Interviewer: The target is the sulfur carrier protein ThiS from Bacillaceae: MKSIQLNGKTIELPETVHCIQDLLELYKLENRIVVVEVNKEIIYKEQYTAQALSDRDTVEIVHFVGGG

The starting binder, our first baseline, is a nanobody: EVQLLESGGGEVQPGGSLRLSCAASGFTVSDYYMSWYRQAPGKQREWVSVIAPRGNTLYAESVKGRFTISRDNAKNTLYLQMSSLRAEDTAVYYCTSFERRDVGDSDEPDYWGQGTLVTVKP

Folding the sequences together gives this model.
Amino acid sequence: MKSIQLNGKTIELPETVHCIQDLLELYKLENRIVVVEVNKEIIYKEQYTAQALSDRDTVEIVHFVGGG
Amino acid sequence: EVQLLESGGGEVQPGGSLRLSCAASGFTVSDYYMSWYRQAPGKQREWVSVIAPRGNTLYAESVKGRFTISRDNAKNTLYLQMSSLRAEDTAVYYCTSFERRDVGDSDEPDYWGQGTLVTVKP
Repeated sequence: MKSIQLNGKTIELPETVHCIQDLLELYKLENRIVVVEVNKEIIYKEQYTAQALSDRDTVEIVHFVGGG
Repeated sequence: EVQLLESGGGEVQPGGSLRLSCAASGFTVSDYYMSWYRQAPGKQREWVSVIAPRGNTLYAESVKGRFTISRDNAKNTLYLQMSSLRAEDTAVYYCTSFERRDVGDSDEPDYWGQGTLVTVKP
């Protein structure tokens, strides 16, 4: 079971969540405009499926109104 | 008390440039996600750009490559450099700030400026 910091809070990741895309789908944000940072680096939309989540990663997700 | 005061709007010809400023008080701009929104007449507000506390930036696709968000931490001021302006960029531009929050909380900016009008003449 992996644990990450998400927006400053520790969460345990389900076994089915392997990458940023999976994390966004878990929170129903996959179709929203977001800024995603992993370990203080911005991850762009084309990287979401390639960006793996590791134990103790620090993730920030900021969602913006008006996105499609 | 938090205040955001935009300036720098005006009339410009297509292809022209403007630089918007947002003077902030009551908080330190580098501690927050700072963003620009805009609202064209009769349309909903739309997000334009954001600068993260660490300095990373992101842009709406419609402005990418034409607009640059930046800040001057010594002046506690946010900027939007706009170039290659088009008629569809005509809008009131708002400076906003976001406090850090949990995923799933409200995604509305916590603070809004009064807005500065940018008009791109046809």

Where do they meet?

Designer: Across the target's strands and neighbouring loops. Numbering each chain sequentially, the binder's framework and CDR2 cover target Ile33, Val35, Ile42, Tyr44 and Phe64, with target Glu37 and Lys40 nearby. CDR3 reaches from target Asn7 and Lys9 to His63 and Val65. All structures and binding effects here are computational predictions, not measurements.

Interviewer: What does T57I do in CDR2?

Designer: It is predicted to leave binding about the same. Threonine only grazes target Ile42 and Tyr44, and isoleucine only grazes Ile42, so the added hydrophobicity seems to find little use. The baseline stays.

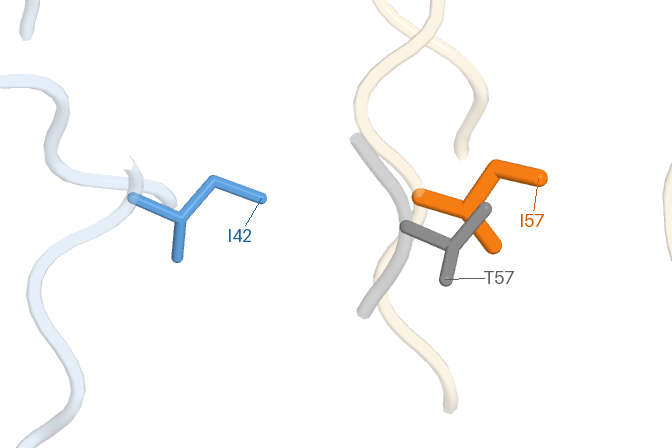
T57I beside target Ile42, with the old side chain gray, the new one orange and target residues blue. The close-ups each come from a single predicted structure, whose polar contacts are dashed; the text follows the consensus of the predictions, so the two can differ.

Interviewer: And V29L in CDR1?

Designer: Predicted binding is essentially unchanged. Neither side chain keeps any consistent contact with the target, and the baseline retains valine.

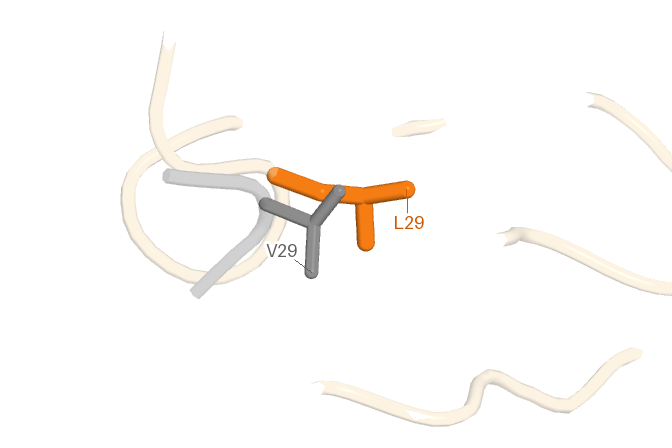
V29L, with no target residue near enough to draw.

Interviewer: What about R100N with V103W in CDR3?

Designer: The pair is predicted to weaken binding and is dropped. Binder Arg100 rests on target Asn7 and forms a salt bridge with target Glu60, while binder Val103 sits against target Leu6 and Tyr27. The variant has no reliable placement, so lost charge pairing and excess bulk are only possible explanations.

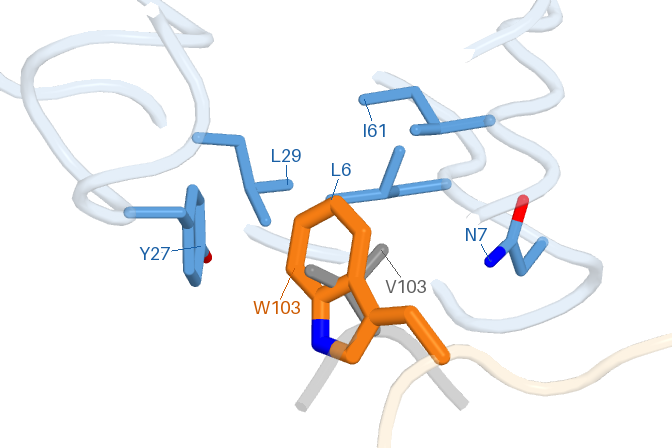
V103W among target Leu6, Asn7, Tyr27, Leu29 and Ile61.

Interviewer: How does N56F fare in CDR2?

Designer: It makes no appreciable difference to predicted binding. Asparagine touches target Ile42, and phenylalanine also reaches target Val35 and Tyr44. Binder Arg54 loses its close approach to the like charge of target Lys40. These contacts don't explain the flat result, and the baseline stands.

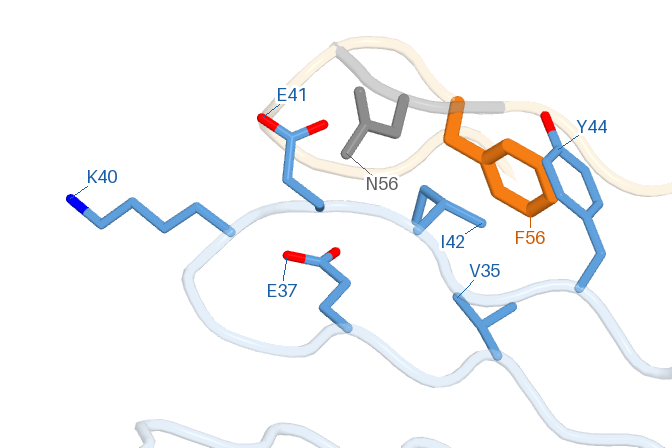
N56F near target Val35, Ile42 and Tyr44.

Interviewer: And R54A, in the same loop?

Designer: Binding is expected to hold level. Arginine lies against target Lys40, positive beside positive, whereas alanine hardly reaches it. Relief from repulsion may offset the lost packing. The substitution isn't kept.

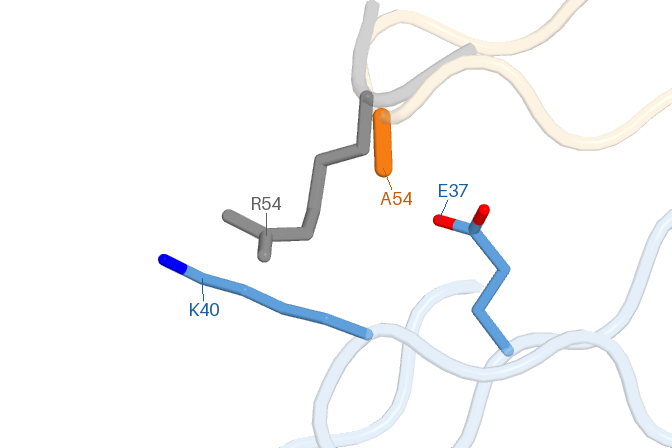
R54A beside target Glu37 and Lys40.

Interviewer: What happens with R100Y and D102L in CDR3?

Designer: Together they are predicted to weaken binding, so neither stays. They remove the charges that pair binder Arg100 with target Glu60 and binder Asp102 with target Lys9. That is a plausible cost, but the variant's position is too uncertain to describe new contacts.

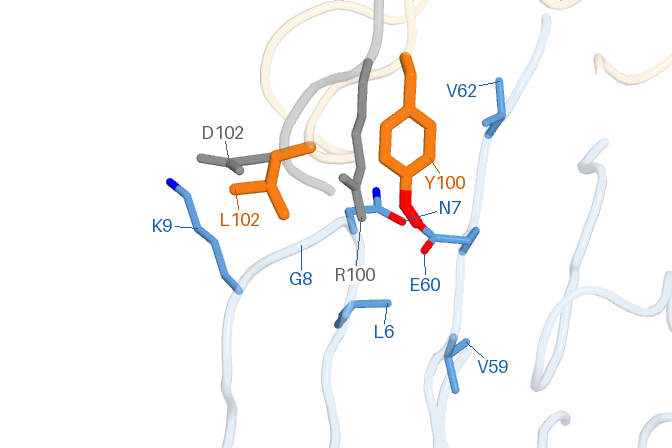
R100Y and D102L near target Asn7, Lys9, Glu60 and Val62.

Interviewer: How about Y33N in CDR1 with V103Y in CDR3?

Designer: Weaker binding is predicted, and the baseline holds. Binder Tyr33 hydrogen-bonds to target Glu37 and leans on target Val62. Asparagine may be too short for that, or tyrosine too large for valine's place by target Leu6 and Tyr27. No dependable arrangement emerges to settle it.

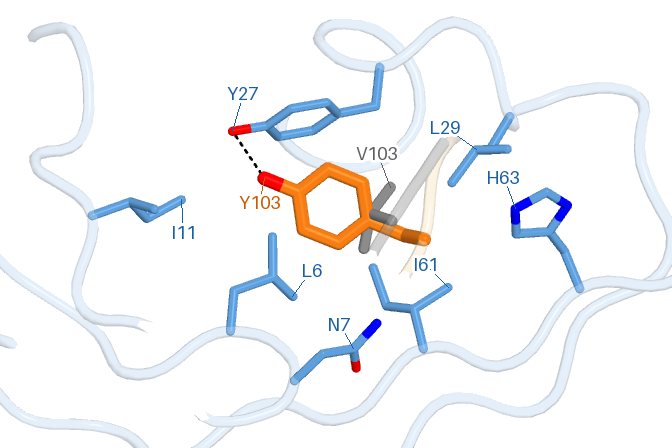
V103Y among target Leu6, Tyr27, Leu29 and Ile61.

Interviewer: What does D107G do in CDR3?

Designer: It is predicted to strengthen binding and becomes the baseline. Aspartate hydrogen-bonds to target His63 and touches target Val65, whereas glycine makes a backbone-to-backbone hydrogen bond with that valine. Binder Tyr37 also gains a bond to the valine's backbone, and binder Val103 reaches target Ile61 and His63, though binder Trp47 leaves target Phe64. Removing the side chain probably lets the loop settle closer.

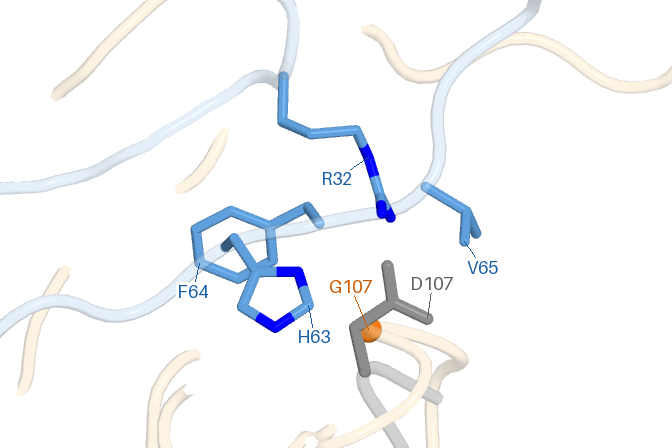
D107G beside target Arg32, His63, Phe64 and Val65.

Interviewer: And A52T in CDR2?

Designer: This is predicted to strengthen binding greatly, and it joins D107G in the baseline. Alanine scarcely reaches target Glu37, while threonine lies against it and donates a hydrogen bond, a good use of a hydroxyl beside a carboxylate. Binder Asn56 gains a bond to the backbone of target Lys40, and binder Trp47 returns to target Phe64. These gains apparently outweigh the losses, which include a salt bridge from binder Arg54 to target Glu37.

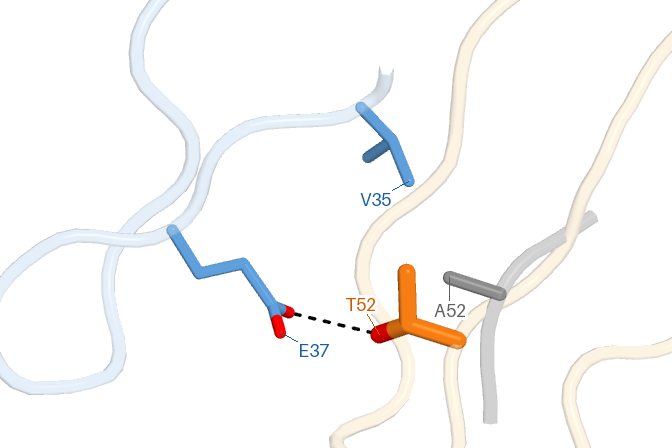
A52T beside target Val35 and Glu37.

Interviewer: What about L58F, further along CDR2?

Designer: Predicted binding weakens sharply, so leucine stays. Both side chains touch target Val35, Ile42 and Tyr44, but with phenylalanine, binder Thr52 loses its hydrogen bond and packing with target Glu37. The larger ring may push the loop out of position.

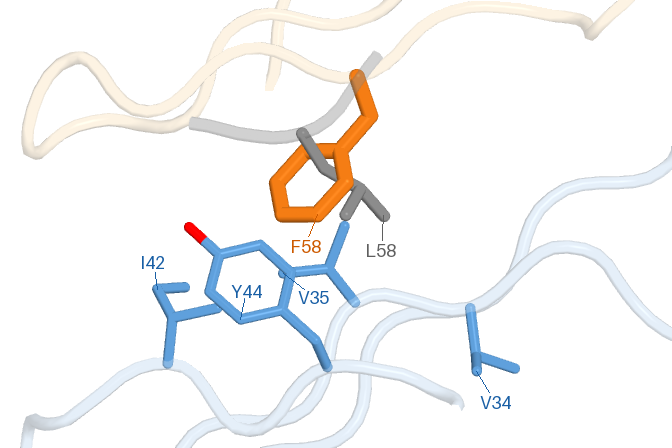
L58F against target Val34, Val35, Ile42 and Tyr44.

Interviewer: How does G107N fare in CDR3?

Designer: It is predicted to weaken binding. Asparagine touches target His63 and bonds to its backbone, but glycine's backbone bond with target Val65 disappears. A side chain here seems to hinder the close fit even when it makes contacts of its own. Glycine stays.

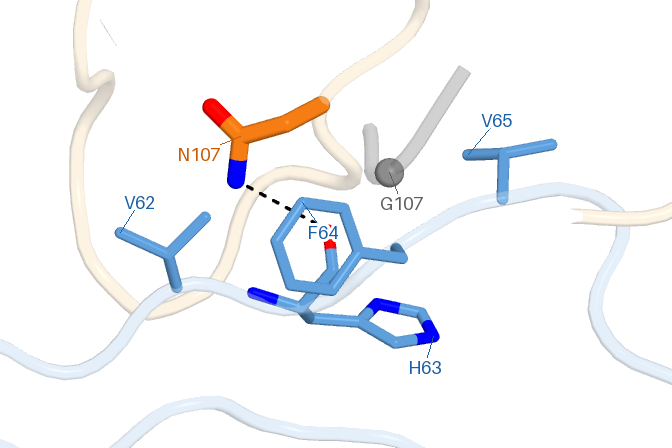
G107N beside target Val62, His63, Phe64 and Val65.

Interviewer: And R101S with E108L, both in CDR3?

Designer: The prediction is weaker binding, so both are set aside. Serine preserves arginine's backbone bond to target Asn7, and leucine rests on target Val65, which glutamate only brushes. The contacts don't account for the decline, and this round can't separate the substitutions.

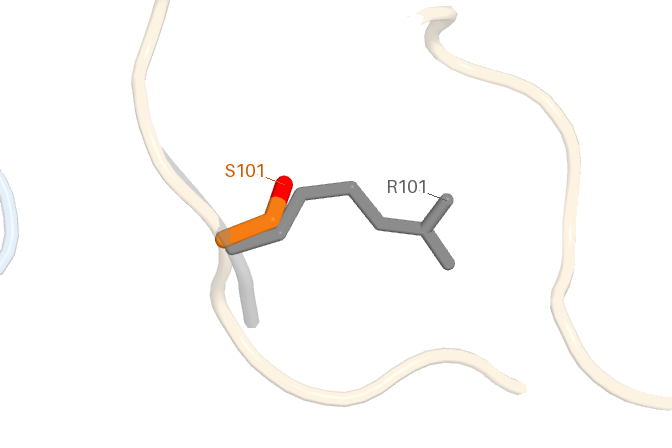
R101S, with no target residue close enough to show.

Interviewer: What comes of R54S in CDR2 with G107Y in CDR3?

Designer: They are predicted to weaken binding considerably, leaving the baseline as it is. Serine still touches target Lys40, without arginine's like charge. Tyrosine lies on target Val62, and the backbone pairing at that position shifts from target Val65 to His63. Given G107N, crowding by the ring is a reasonable suspicion.

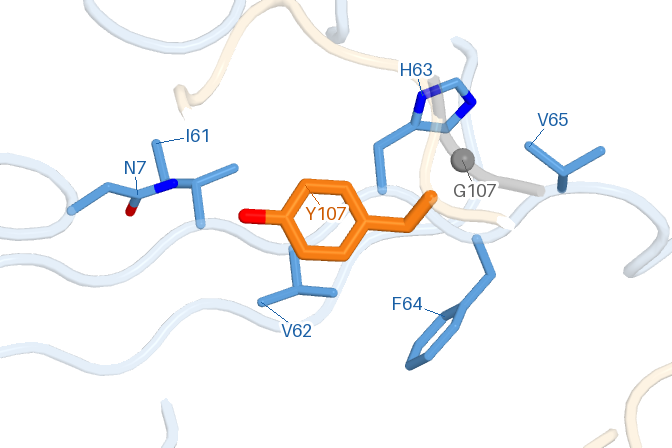
G107Y near target Val62, His63, Phe64 and Val65.

Interviewer: And R54S with R100I in CDR3?

Designer: This combination is predicted to strengthen binding, and both enter the baseline. Binder Ser54 hydrogen-bonds to target Glu37, replacing arginine's awkward contact with target Lys40. Binder Ile100 gives up the salt bridge to target Glu60 and a bond to the backbone of target Asn7, but nestles against both residues and target Val62. Binder Tyr33 now bonds to that glutamate, and binder Gly107 switches its backbone bond from target Val65 to His63. Neither substitution can take sole credit.

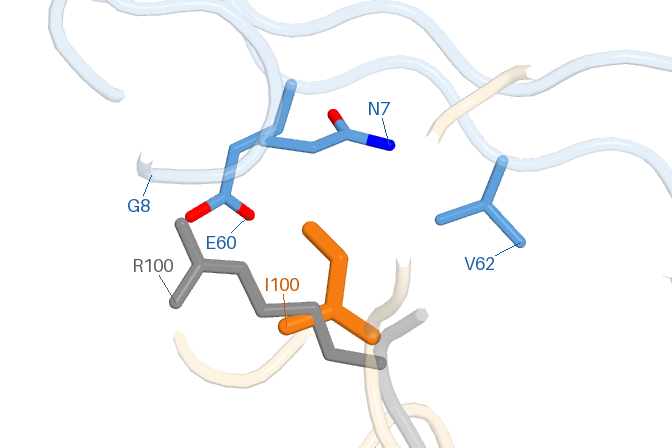
R100I among target Asn7, Gly8, Glu60 and Val62.

Interviewer: What if N56F and T57I now come together in CDR2?

Designer: Binding is predicted to weaken substantially, and neither is kept. Binder Asn56 now bonds to target Glu37 and the backbone of target Lys40. Phenylalanine trades those bonds for hydrophobic contacts, binder Thr52 loses target Glu37, and binder position 57 loses its faint touch on the target. Each substitution was neutral in the starting design, so there may now be a polar network to break, or the two may interfere.

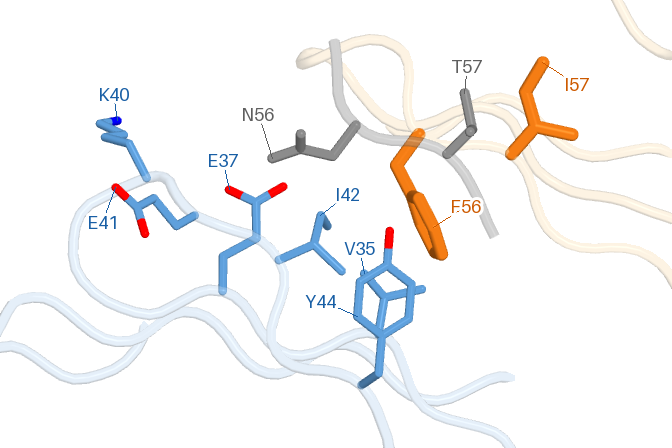
N56F and T57I near target Val35, Glu37, Lys40, Ile42 and Tyr44.

Interviewer: How about I100V with R101S in CDR3?

Designer: A large weakening of binding is predicted, so the baseline remains. Valine keeps contact with target Asn7 but lacks isoleucine's reach to target Glu60 and Val62. Serine retains the backbone bond to target Asn7. Lost packing is a plausible cause, although R101S has now appeared in two unfavorable pairs and may contribute.

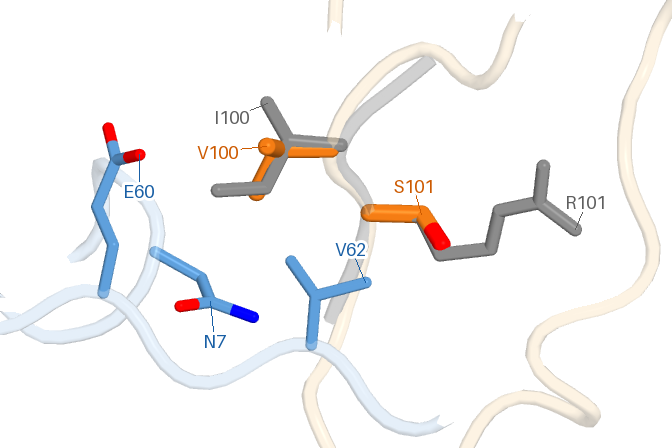
I100V and R101S near target Asn7, Glu60 and Val62.

Interviewer: What does G107E do in that loop?

Designer: It is predicted to weaken binding markedly, so glycine stays. Glutamate touches target His63 but loses glycine's backbone bond to it, and binder Val103 comes away from target Ile61. Again, a side chain appears to obstruct the loop's approach.

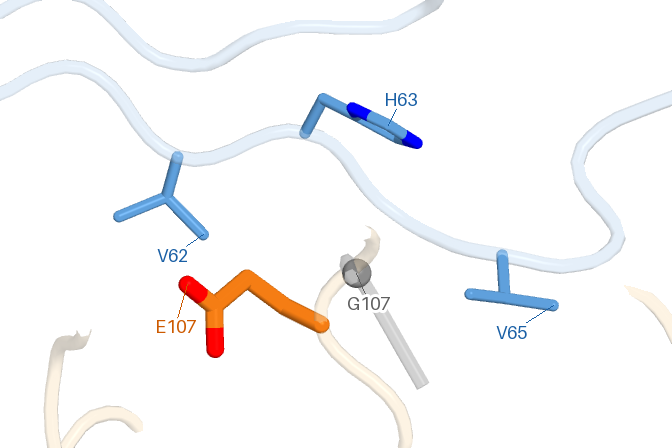
G107E beside target Val62, His63 and Val65.

Interviewer: And Y33R in CDR1 with E108M in CDR3?

Designer: Much weaker binding is predicted, and the pair is dropped. Binder Tyr33 lies on target Val35 and Val62 and bonds to target Glu60, while binder Glu108 merely skims target Val65. Losing the tyrosine seems the likelier cost, but it isn't isolated, and the variant can't be placed with confidence.

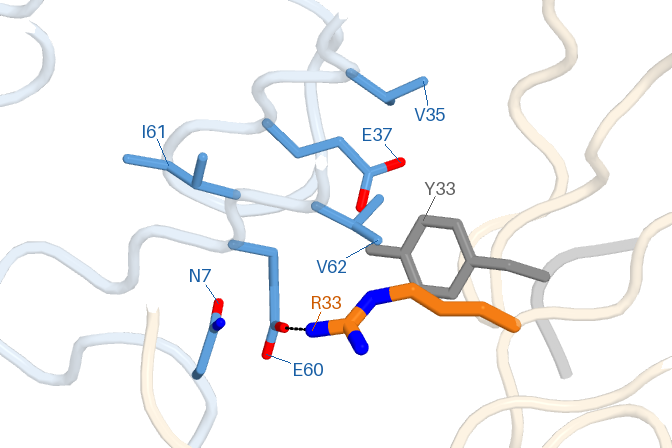
Y33R near target Val35, Glu37, Glu60 and Val62.

Interviewer: Which design ranks best overall?

Designer: The one carrying A52T, R54S, R100I and D107G, with a confidently modelled interface and far stronger predicted binding than the start: EVQLLESGGGEVQPGGSLRLSCAASGFTVSDYYMSWYRQAPGKQREWVSVITPSGNTLYAESVKGRFTISRDNAKNTLYLQMSSLRAEDTAVYYCTSFEIRDVGDSGEPDYWGQGTLVTVKP

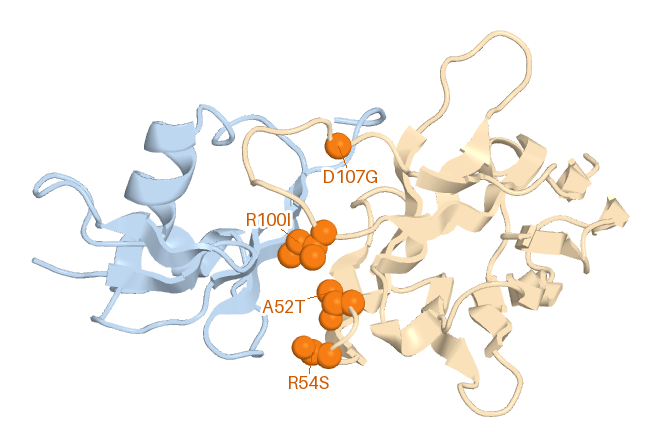
The final complex, with the target pale blue, the binder pale orange and side chains that differ from the start as orange spheres.

Interviewer: So what does this target want from a binder?

Designer: The predictions favor compact hydrogen-bond donors around target Glu37, supplied by binder Thr52, Ser54 and Asn56, with the clearest evidence for threonine. They favor glycine at binder position 107, where the backbone meets target His63 or Val65, over every alternative tried.

Hydrophobic packing surrounds these contacts. Binder Trp47 and Val50 cover target Phe64, binder Tyr37 meets target Val65, and binder Leu58 fits target Val35, Ile42 and Tyr44. Binder Tyr33, Phe98 and Ile100 gather at target Val62, while binder Val103 meets target Leu6, Tyr27 and Ile61. Binder Asp102 adds a salt bridge to target Lys9.

The predictions argue against a side chain at binder position 107 or phenylalanine at 58. Less certainly, since the substitutions came in pairs, they also disfavor replacing binder Tyr33 or Arg101, shortening Ile100, putting an aromatic ring at 103, or sacrificing the hydrogen bonds of Asn56 for more hydrophobic contact.